A nanobody on the surface of a DUF4352 domain

The surface covered by our binder was made mostly of loops, with a few helical residues, and mixed aromatic and aliphatic side chains with polar and charged ones. It belonged to a DUF4352 domain-containing protein from Dermacoccaceae. Every structure and binding outcome here was computed, not measured.

The target sequence: MCEDTGSYTIDRGSVSAKPLNTVQKGKGIGGTIDISFGQPTLDTSSGNSFFPGEGMQTVIYPVTLKLSDGDFFTASYLKFGLTDQSGNPCKADVLNAVISGSDKLDVESLSPGDTLTKKLAFAVPVGADLSKYSLVFNDDSNGDAEVAWTAK

The starting nanobody: QVQLVESGGGSVQAGGSLRLSCAASGNTSSIKILGWFRQAPGKEREGVAALVVLDGVTYYADSVKGRFTVSLDNAKNTVYLQMNSLKPEDTALYYCAAELGFSGGSRRTPFEFDYWGQGTQVTVSA

Predicted starting complex, target first:
Amino acid sequence: MCEDTGSYTIDRGSVSAKPLNTVQKGKGIGGTIDISFGQPTLDTSSGNSFFPGEGMQTVIYPVTLKLSDGDFFTASYLKFGLTDQSGNPCKADVLNAVISGSDKLDVESLSPGDTLTKKLAFAVPVGADLSKYSLVFNDDSNGDAEVAWTAK
Amino acid sequence: QVQLVESGGGSVQAGGSLRLSCAASGNTSSIKILGWFRQAPGKEREGVAALVVLDGVTYYADSVKGRFTVSLDNAKNTVYLQMNSLKPEDTALYYCAAELGFSGGSRRTPFEFDYWGQGTQVTVSA
Repeated sequence: MCEDTGSYTIDRGSVSAKPLNTVQKGKGIGGTIDISFGQPTLDTSSGNSFFPGEGMQTVIYPVTLKLSDGDFFTASYLKFGLTDQSGNPCKADVLNAVISGSDKLDVESLSPGDTLTKKLAFAVPVGADLSKYSLVFNDDSNGDAEVAWTAK
Repeated sequence: QVQLVESGGGSVQAGGSLRLSCAASGNTSSIKILGWFRQAPGKEREGVAALVVLDGVTYYADSVKGRFTVSLDNAKNTVYLQMNSLKPEDTALYYCAAELGFSGGSRRTPFEFDYWGQGTQVTVSA
């Protein structure tokens, strides 16, 4: 099962998950962001001594963000998560073990008209059934998911 | 600028314990990740443990899981490595490292941390 013990984890909550690739809106302080995820890629050979860890593999999601209303949006990897079928949050590759720095969603600022495509990577158990997992967004990087997608 | 000073190294028999400390000073509010690395003679430096400051999530090398614990005292800007059940294979120079805060389009590769300490020696005898 997934395990992330950080202070900023998004709970799966009760929001209905939409299909992967559905554009959904996330609300921020300065505006509204259009969010979509692409098809996941599994990586079983990359990593380092810290990540993904024994018995785990990396799942990589392209994420596209577009500021669709308002003046700004601050995107951060902390605002997105992956939860397993029991709602347990999965660890993200914040240490650049699998995704290079330029491809990874880190902390990005979007202005009106900006579109950003980056990658998020998570550790999941080998053999995980991603159809039972959910991608989640919360602008506060904490608490219940505001929007969710099926992870496959 | 960040300065990192390790302490707590020493010699111990196998099965023993040591606690390493790393005091951070300077522009510490910008630190994103604090990590412990080690290098034995003739070997490449390897990651041991890391802690993401903002949310407290921890990472461990598989070789130390269940034996080592990384922790942070924010009030003292000090990261600790509690090392239990030490083995001769743990003998190495141990380094503290810091990766600084968020910048758009970060291009750092794994283990290319911004600042490094001088290291503290840990020696575990059979």

Numbering ran sequentially along each chain, without an antibody scheme. All replacements were in the binder, whose starting form could not be placed reliably on the target.

We began with F102L and F111L, both in CDR3. In their presence, predicted binding appeared enhanced. The binder now settled into a defined pose, with the backbone of Leu102 hydrogen-bonded to target Asn96, while Leu111 made no lasting contact. Smaller hydrophobic side chains may have helped the loop fit, though neither could be credited alone. This became the best design so far.

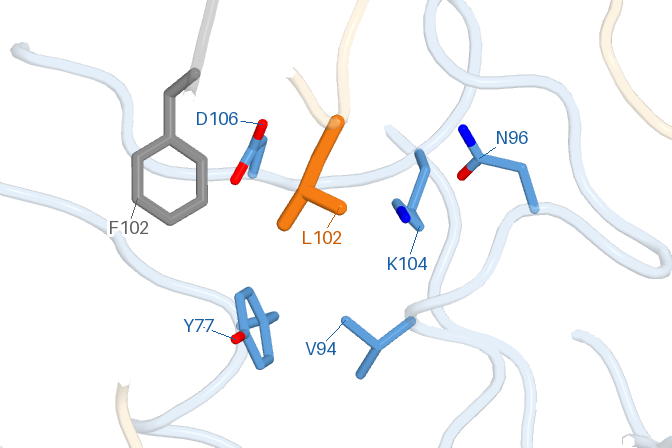
F102L near target Val94 and Asn96, with the old side chain gray, the new one orange and target residues blue. The close-ups each come from a single predicted structure, whose polar contacts are dashed; the description keeps to bonds found in a majority of the models.

With D55W and T58S in CDR2, the complex was predicted to be much less stable. Asp55 had hydrogen-bonded through its backbone to target Ser7 and rested against Tyr8 and Leu78, while the backbone of Thr58 had bonded to target Lys91. No reliable pose remained. A bulky indole may have crowded this close approach, but the serine could also have contributed.

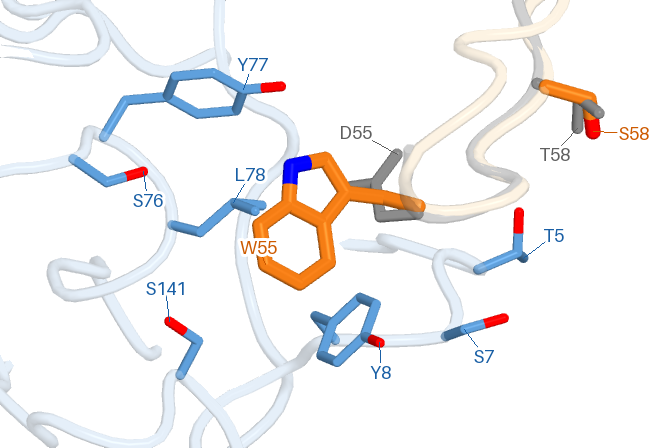
D55W and T58S near target Thr5, Ser7, Tyr8 and Leu78.

After Y59W, modelled binding deteriorated sharply. Tyr59, also in CDR2, had lain against target Phe50, Phe51, Lys91 and Leu95 and hydrogen-bonded to the backbone of Ala92. With tryptophan the binder could not be placed with confidence. The larger ring, lacking the hydroxyl, probably did not fit that space.

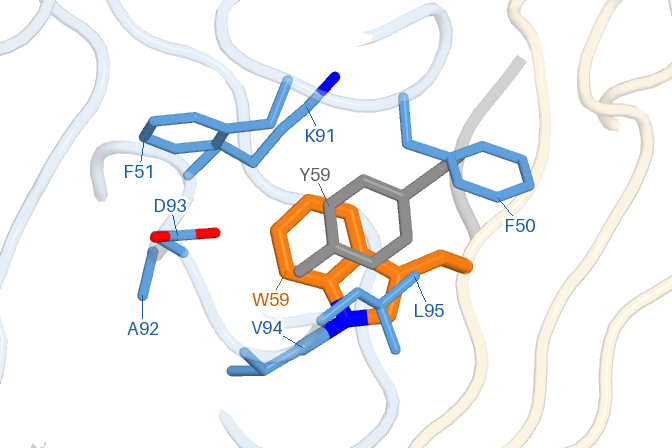
Y59W among target Phe50, Phe51, Lys91, Ala92 and Leu95.

In the presence of A50P in CDR2 and R107D in CDR3, predicted binding appeared greatly diminished. Binder Ala50 had touched target Phe50, whereas Arg107 had only brushed Asn96, and now the pose became uncertain. Proline restricts the backbone and removes its amide hydrogen, which made it a plausible culprit, although the charge reversal came with it.

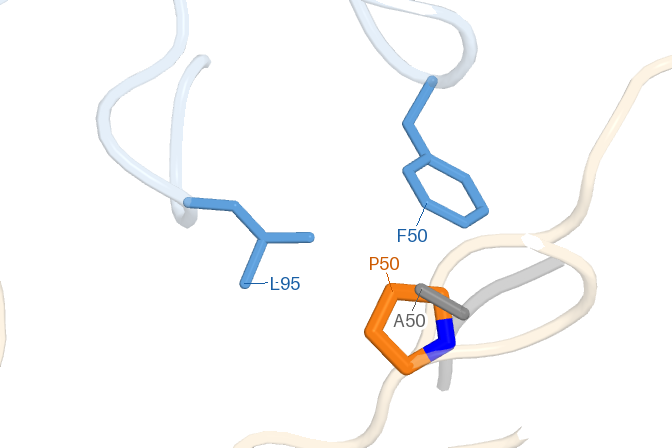
A50P near target Phe50 and Leu95.

Given G104Q and R108L in CDR3, the complex was expected to be far less stable. Gly104 had shared a backbone hydrogen bond with target Ser102, and Arg108 had grazed Asn48, Asn96, Ala97 and Val98. The variant had no dependable pose. The loop may have needed glycine's flexibility, or suffered from exchanging a charge for a hydrophobic group.

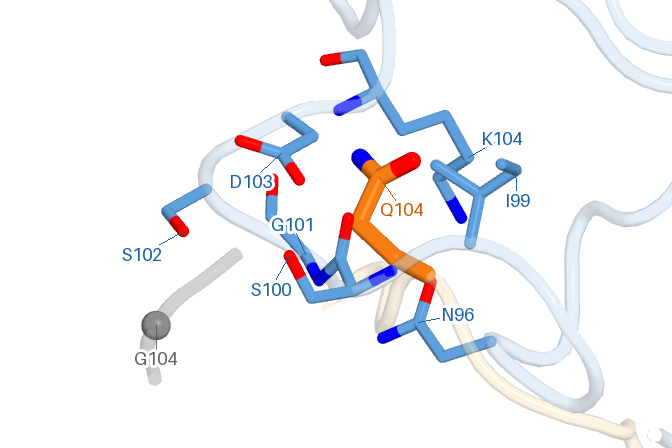
G104Q beside the target stretch from Ile99 to Lys104.

After Y59V and L102S, predicted binding remained comparable, and the best design so far was retained. Val59 lay against target Phe50, Val94 and Leu95 without the bond to Ala92, and binder Ser102 lost the bond to Asn96. The pose shifted: binder Val57 gained target Tyr8, Leu78 and Val94, while Val52 left Val94, Leu54 left Leu78 and Asp55 lost a backbone bond to Ser7. Apparently, repacking could compensate for a smaller residue at 59.

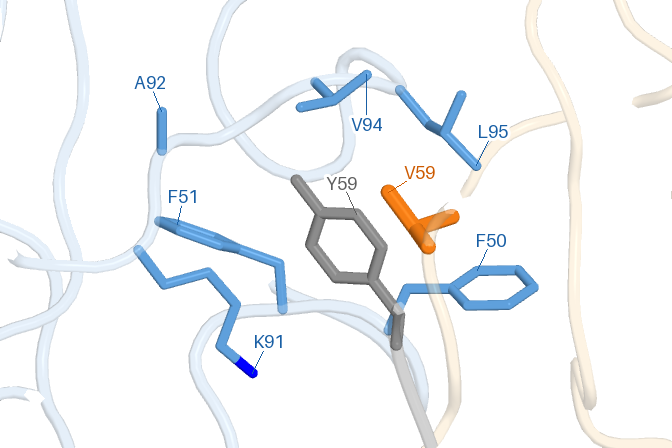
Y59V near target Phe50, Ala92, Val94 and Leu95.

In the presence of D55Q, T58H and the CDR3 replacement S106Y, modelled binding appeared much weaker. Without a reliable pose, the bonds from Asp55 to target Ser7 and from Thr58 to target Lys91 were no longer seen, nor was the slight touch of Ser106 on target Ser100. All three side chains had grown, so crowding was possible at any of them.

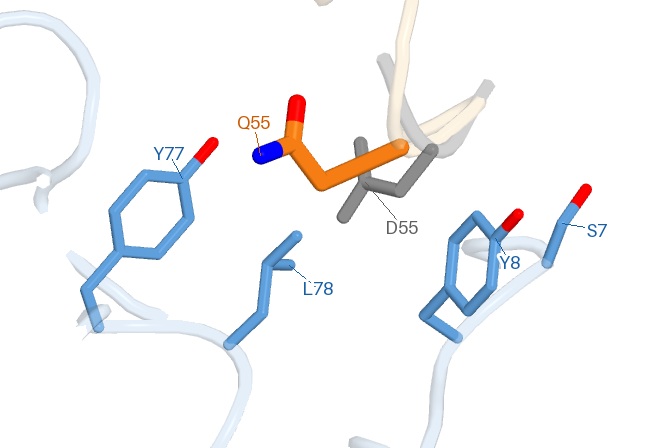
D55Q near target Ser7, Tyr8 and Leu78.

With V57D in CDR2, the complex was predicted to be less stable. Val57 had sat against target Gly6, and aspartate left the binder's placement unresolved. A carboxylate is costly to strip of water, so it probably suited this close contact poorly.

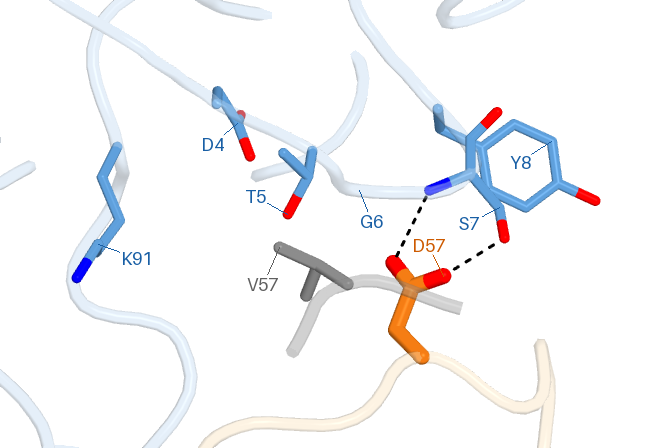
V57D near target Asp4, Thr5, Gly6 and Tyr8.

After T58V alone, computed binding deteriorated. The backbone bond from Thr58 to target Lys91 gave way to an uncertain pose. Valine has almost the same shape and could have offered the same backbone, so that contact did not explain the result. The threonine hydroxyl seemed to matter.

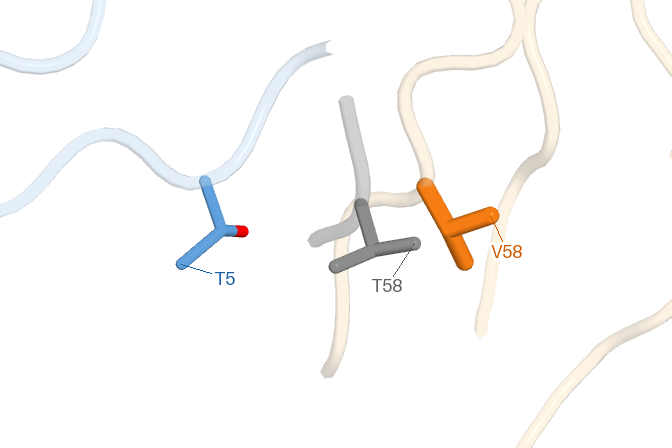
T58V beside target Thr5.

In the presence of I33L in CDR1, predicted binding appeared strongly diminished. Ile33 had leaned on target Leu95, whereas leucine yielded no trustworthy pose. Since the two are isomers, shape was the likely issue: isoleucine branches at the beta carbon, and leucine one carbon further out.

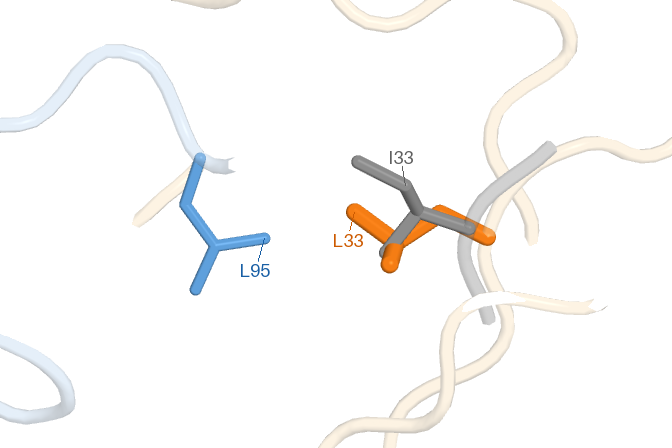
I33L beside target Leu95.

Given L102H and G104V, the complex was expected to be much less stable. The backbone bonds from Leu102 to target Asn96 and from Gly104 to target Ser102 vanished along with any clear pose. Replacing this glycine had again accompanied a large loss, suggesting a need for flexibility, although histidine could have shared the blame.

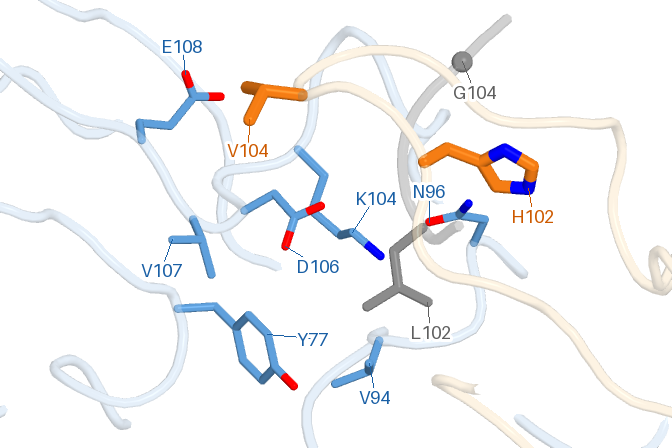
L102H and G104V near target Val94, Asn96, Lys104 and Asp106.

After I33V, R107D and T109D, predicted binding improved. Val33 kept both the beta branch and the contact with target Leu95. In CDR3, Arg107 and Thr109 had skimmed target Asn96 and Asn48 respectively, and neither aspartate found a steady partner, so the contacts did not explain the gain. Still, Asp107 was evidently tolerated here, which strengthened our earlier suspicion of the proline. All three went into the best design so far.

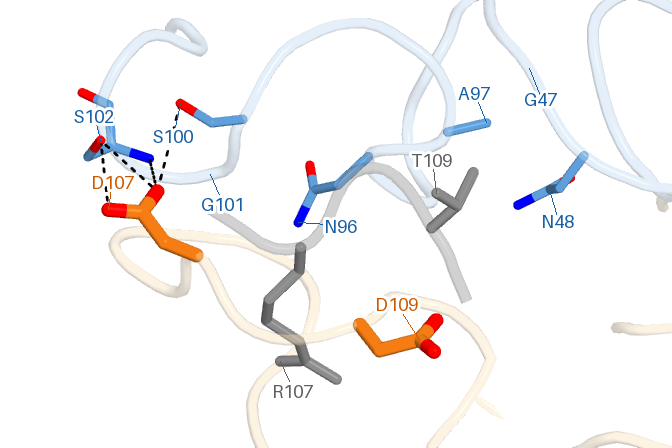
R107D and T109D near target Asn48, Asn96, Ser100 and Ser102.

In the presence of F113W in CDR3, modelled binding appeared enhanced. Phe113 had made no persistent contact, while tryptophan just reached target Phe50. Elsewhere, the backbone of framework Gly47 gained a hydrogen bond to target Ser49. The larger ring may have helped indirectly, by adjusting how the binder sat. This variant became the best design so far.

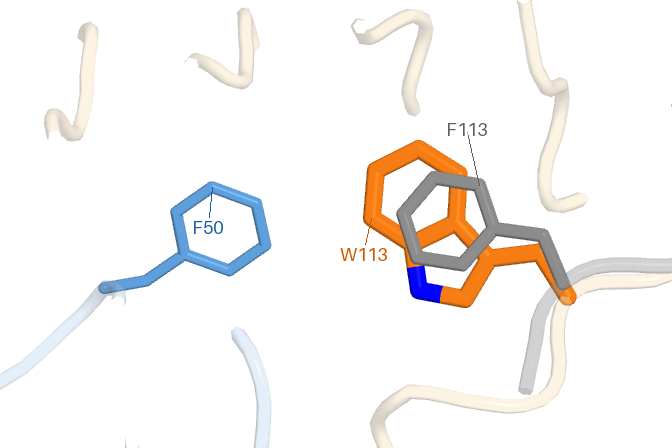
F113W near target Phe50.

With D107Y, the complex was predicted to be far less stable. In the design carrying Trp113, Asp107 had formed hydrogen bonds to target Ser100 and Ser102. Tyrosine instead lay against target Leu95 and made a backbone bond to Asn96. The pose moved, pulling binder Pro110 off Asn96 and Leu111 off Asn48 and Phe50. A short hydrogen-bond acceptor apparently suited the serines and the loop better than a large ring.

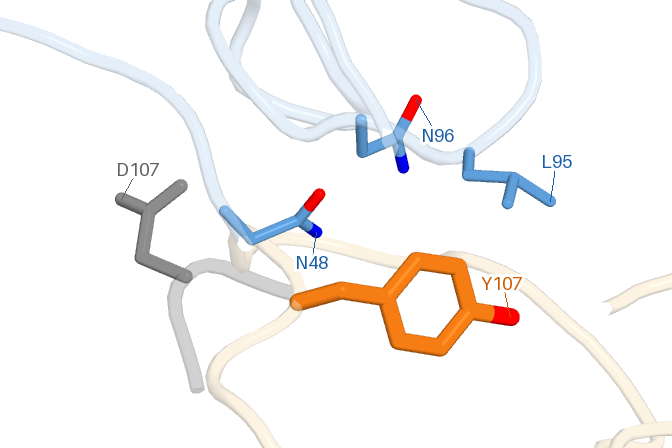
D107Y near target Asn48, Leu95 and Asn96.

After L54F in CDR2 and L102S, predicted binding deteriorated. Phe54 touched target Tyr8 and Leu78 just as leucine had. Leu102, by now nestled against target Val94 and Leu95, lost those contacts on becoming serine. That lost hydrophobic packing was a plausible cause, though phenylalanine was not tested alone, and L102S had been tolerated alongside Y59V in a different pose.

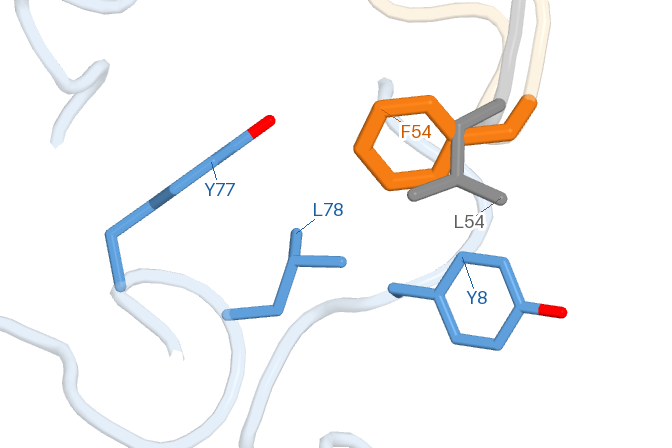
L54F near target Tyr8, Tyr77 and Leu78.

The best design overall therefore carried I33V, F102L, R107D, T109D, F111L and F113W. It was predicted to bind far better than the start, with moderate confidence in its interface.

Its sequence: QVQLVESGGGSVQAGGSLRLSCAASGNTSSIKVLGWFRQAPGKEREGVAALVVLDGVTYYADSVKGRFTVSLDNAKNTVYLQMNSLKPEDTALYYCAAELGLSGGSDRDPLEWDYWGQGTQVTVSA

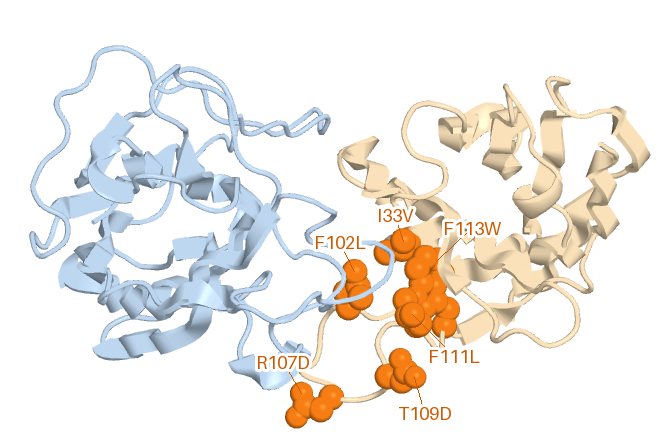
The final complex, with the target pale blue, the binder pale orange and side chains differing from the start as orange spheres.

So what did this target want? The predictions favored hydrophobic side chains of well-matched size around target Phe50, Val94 and Leu95. Binder Phe37, Ala50, Tyr59 and Leu111 met Phe50, while Val33, Tyr59 and Leu102 met Leu95. Position 33 seemed to need beta branching, position 59 took tyrosine or, with repacking, valine, and position 113 preferred tryptophan to phenylalanine.

Against the target's N-terminal loop, the predictions favored keeping CDR2 intact: Leu54 on Tyr8, Asp55 with its backbone bonded to Ser7, nonpolar Val57 on Gly6, and Thr58, whose side chain hydrogen-bonded to Thr5 in the final model. Against target Ser100 and Ser102, they favored small residues in CDR3, with Asp107 bonding to both serines, Gly105 bonding to the backbone of Ser102, and Gly104 retained.

The single replacements they disfavored were leucine at 33, aspartate at 57, valine at 58, tryptophan at 59 and tyrosine at 107. Proline at 50 and larger residues at 55 or 104 also looked risky, although those were only ever tried in combination.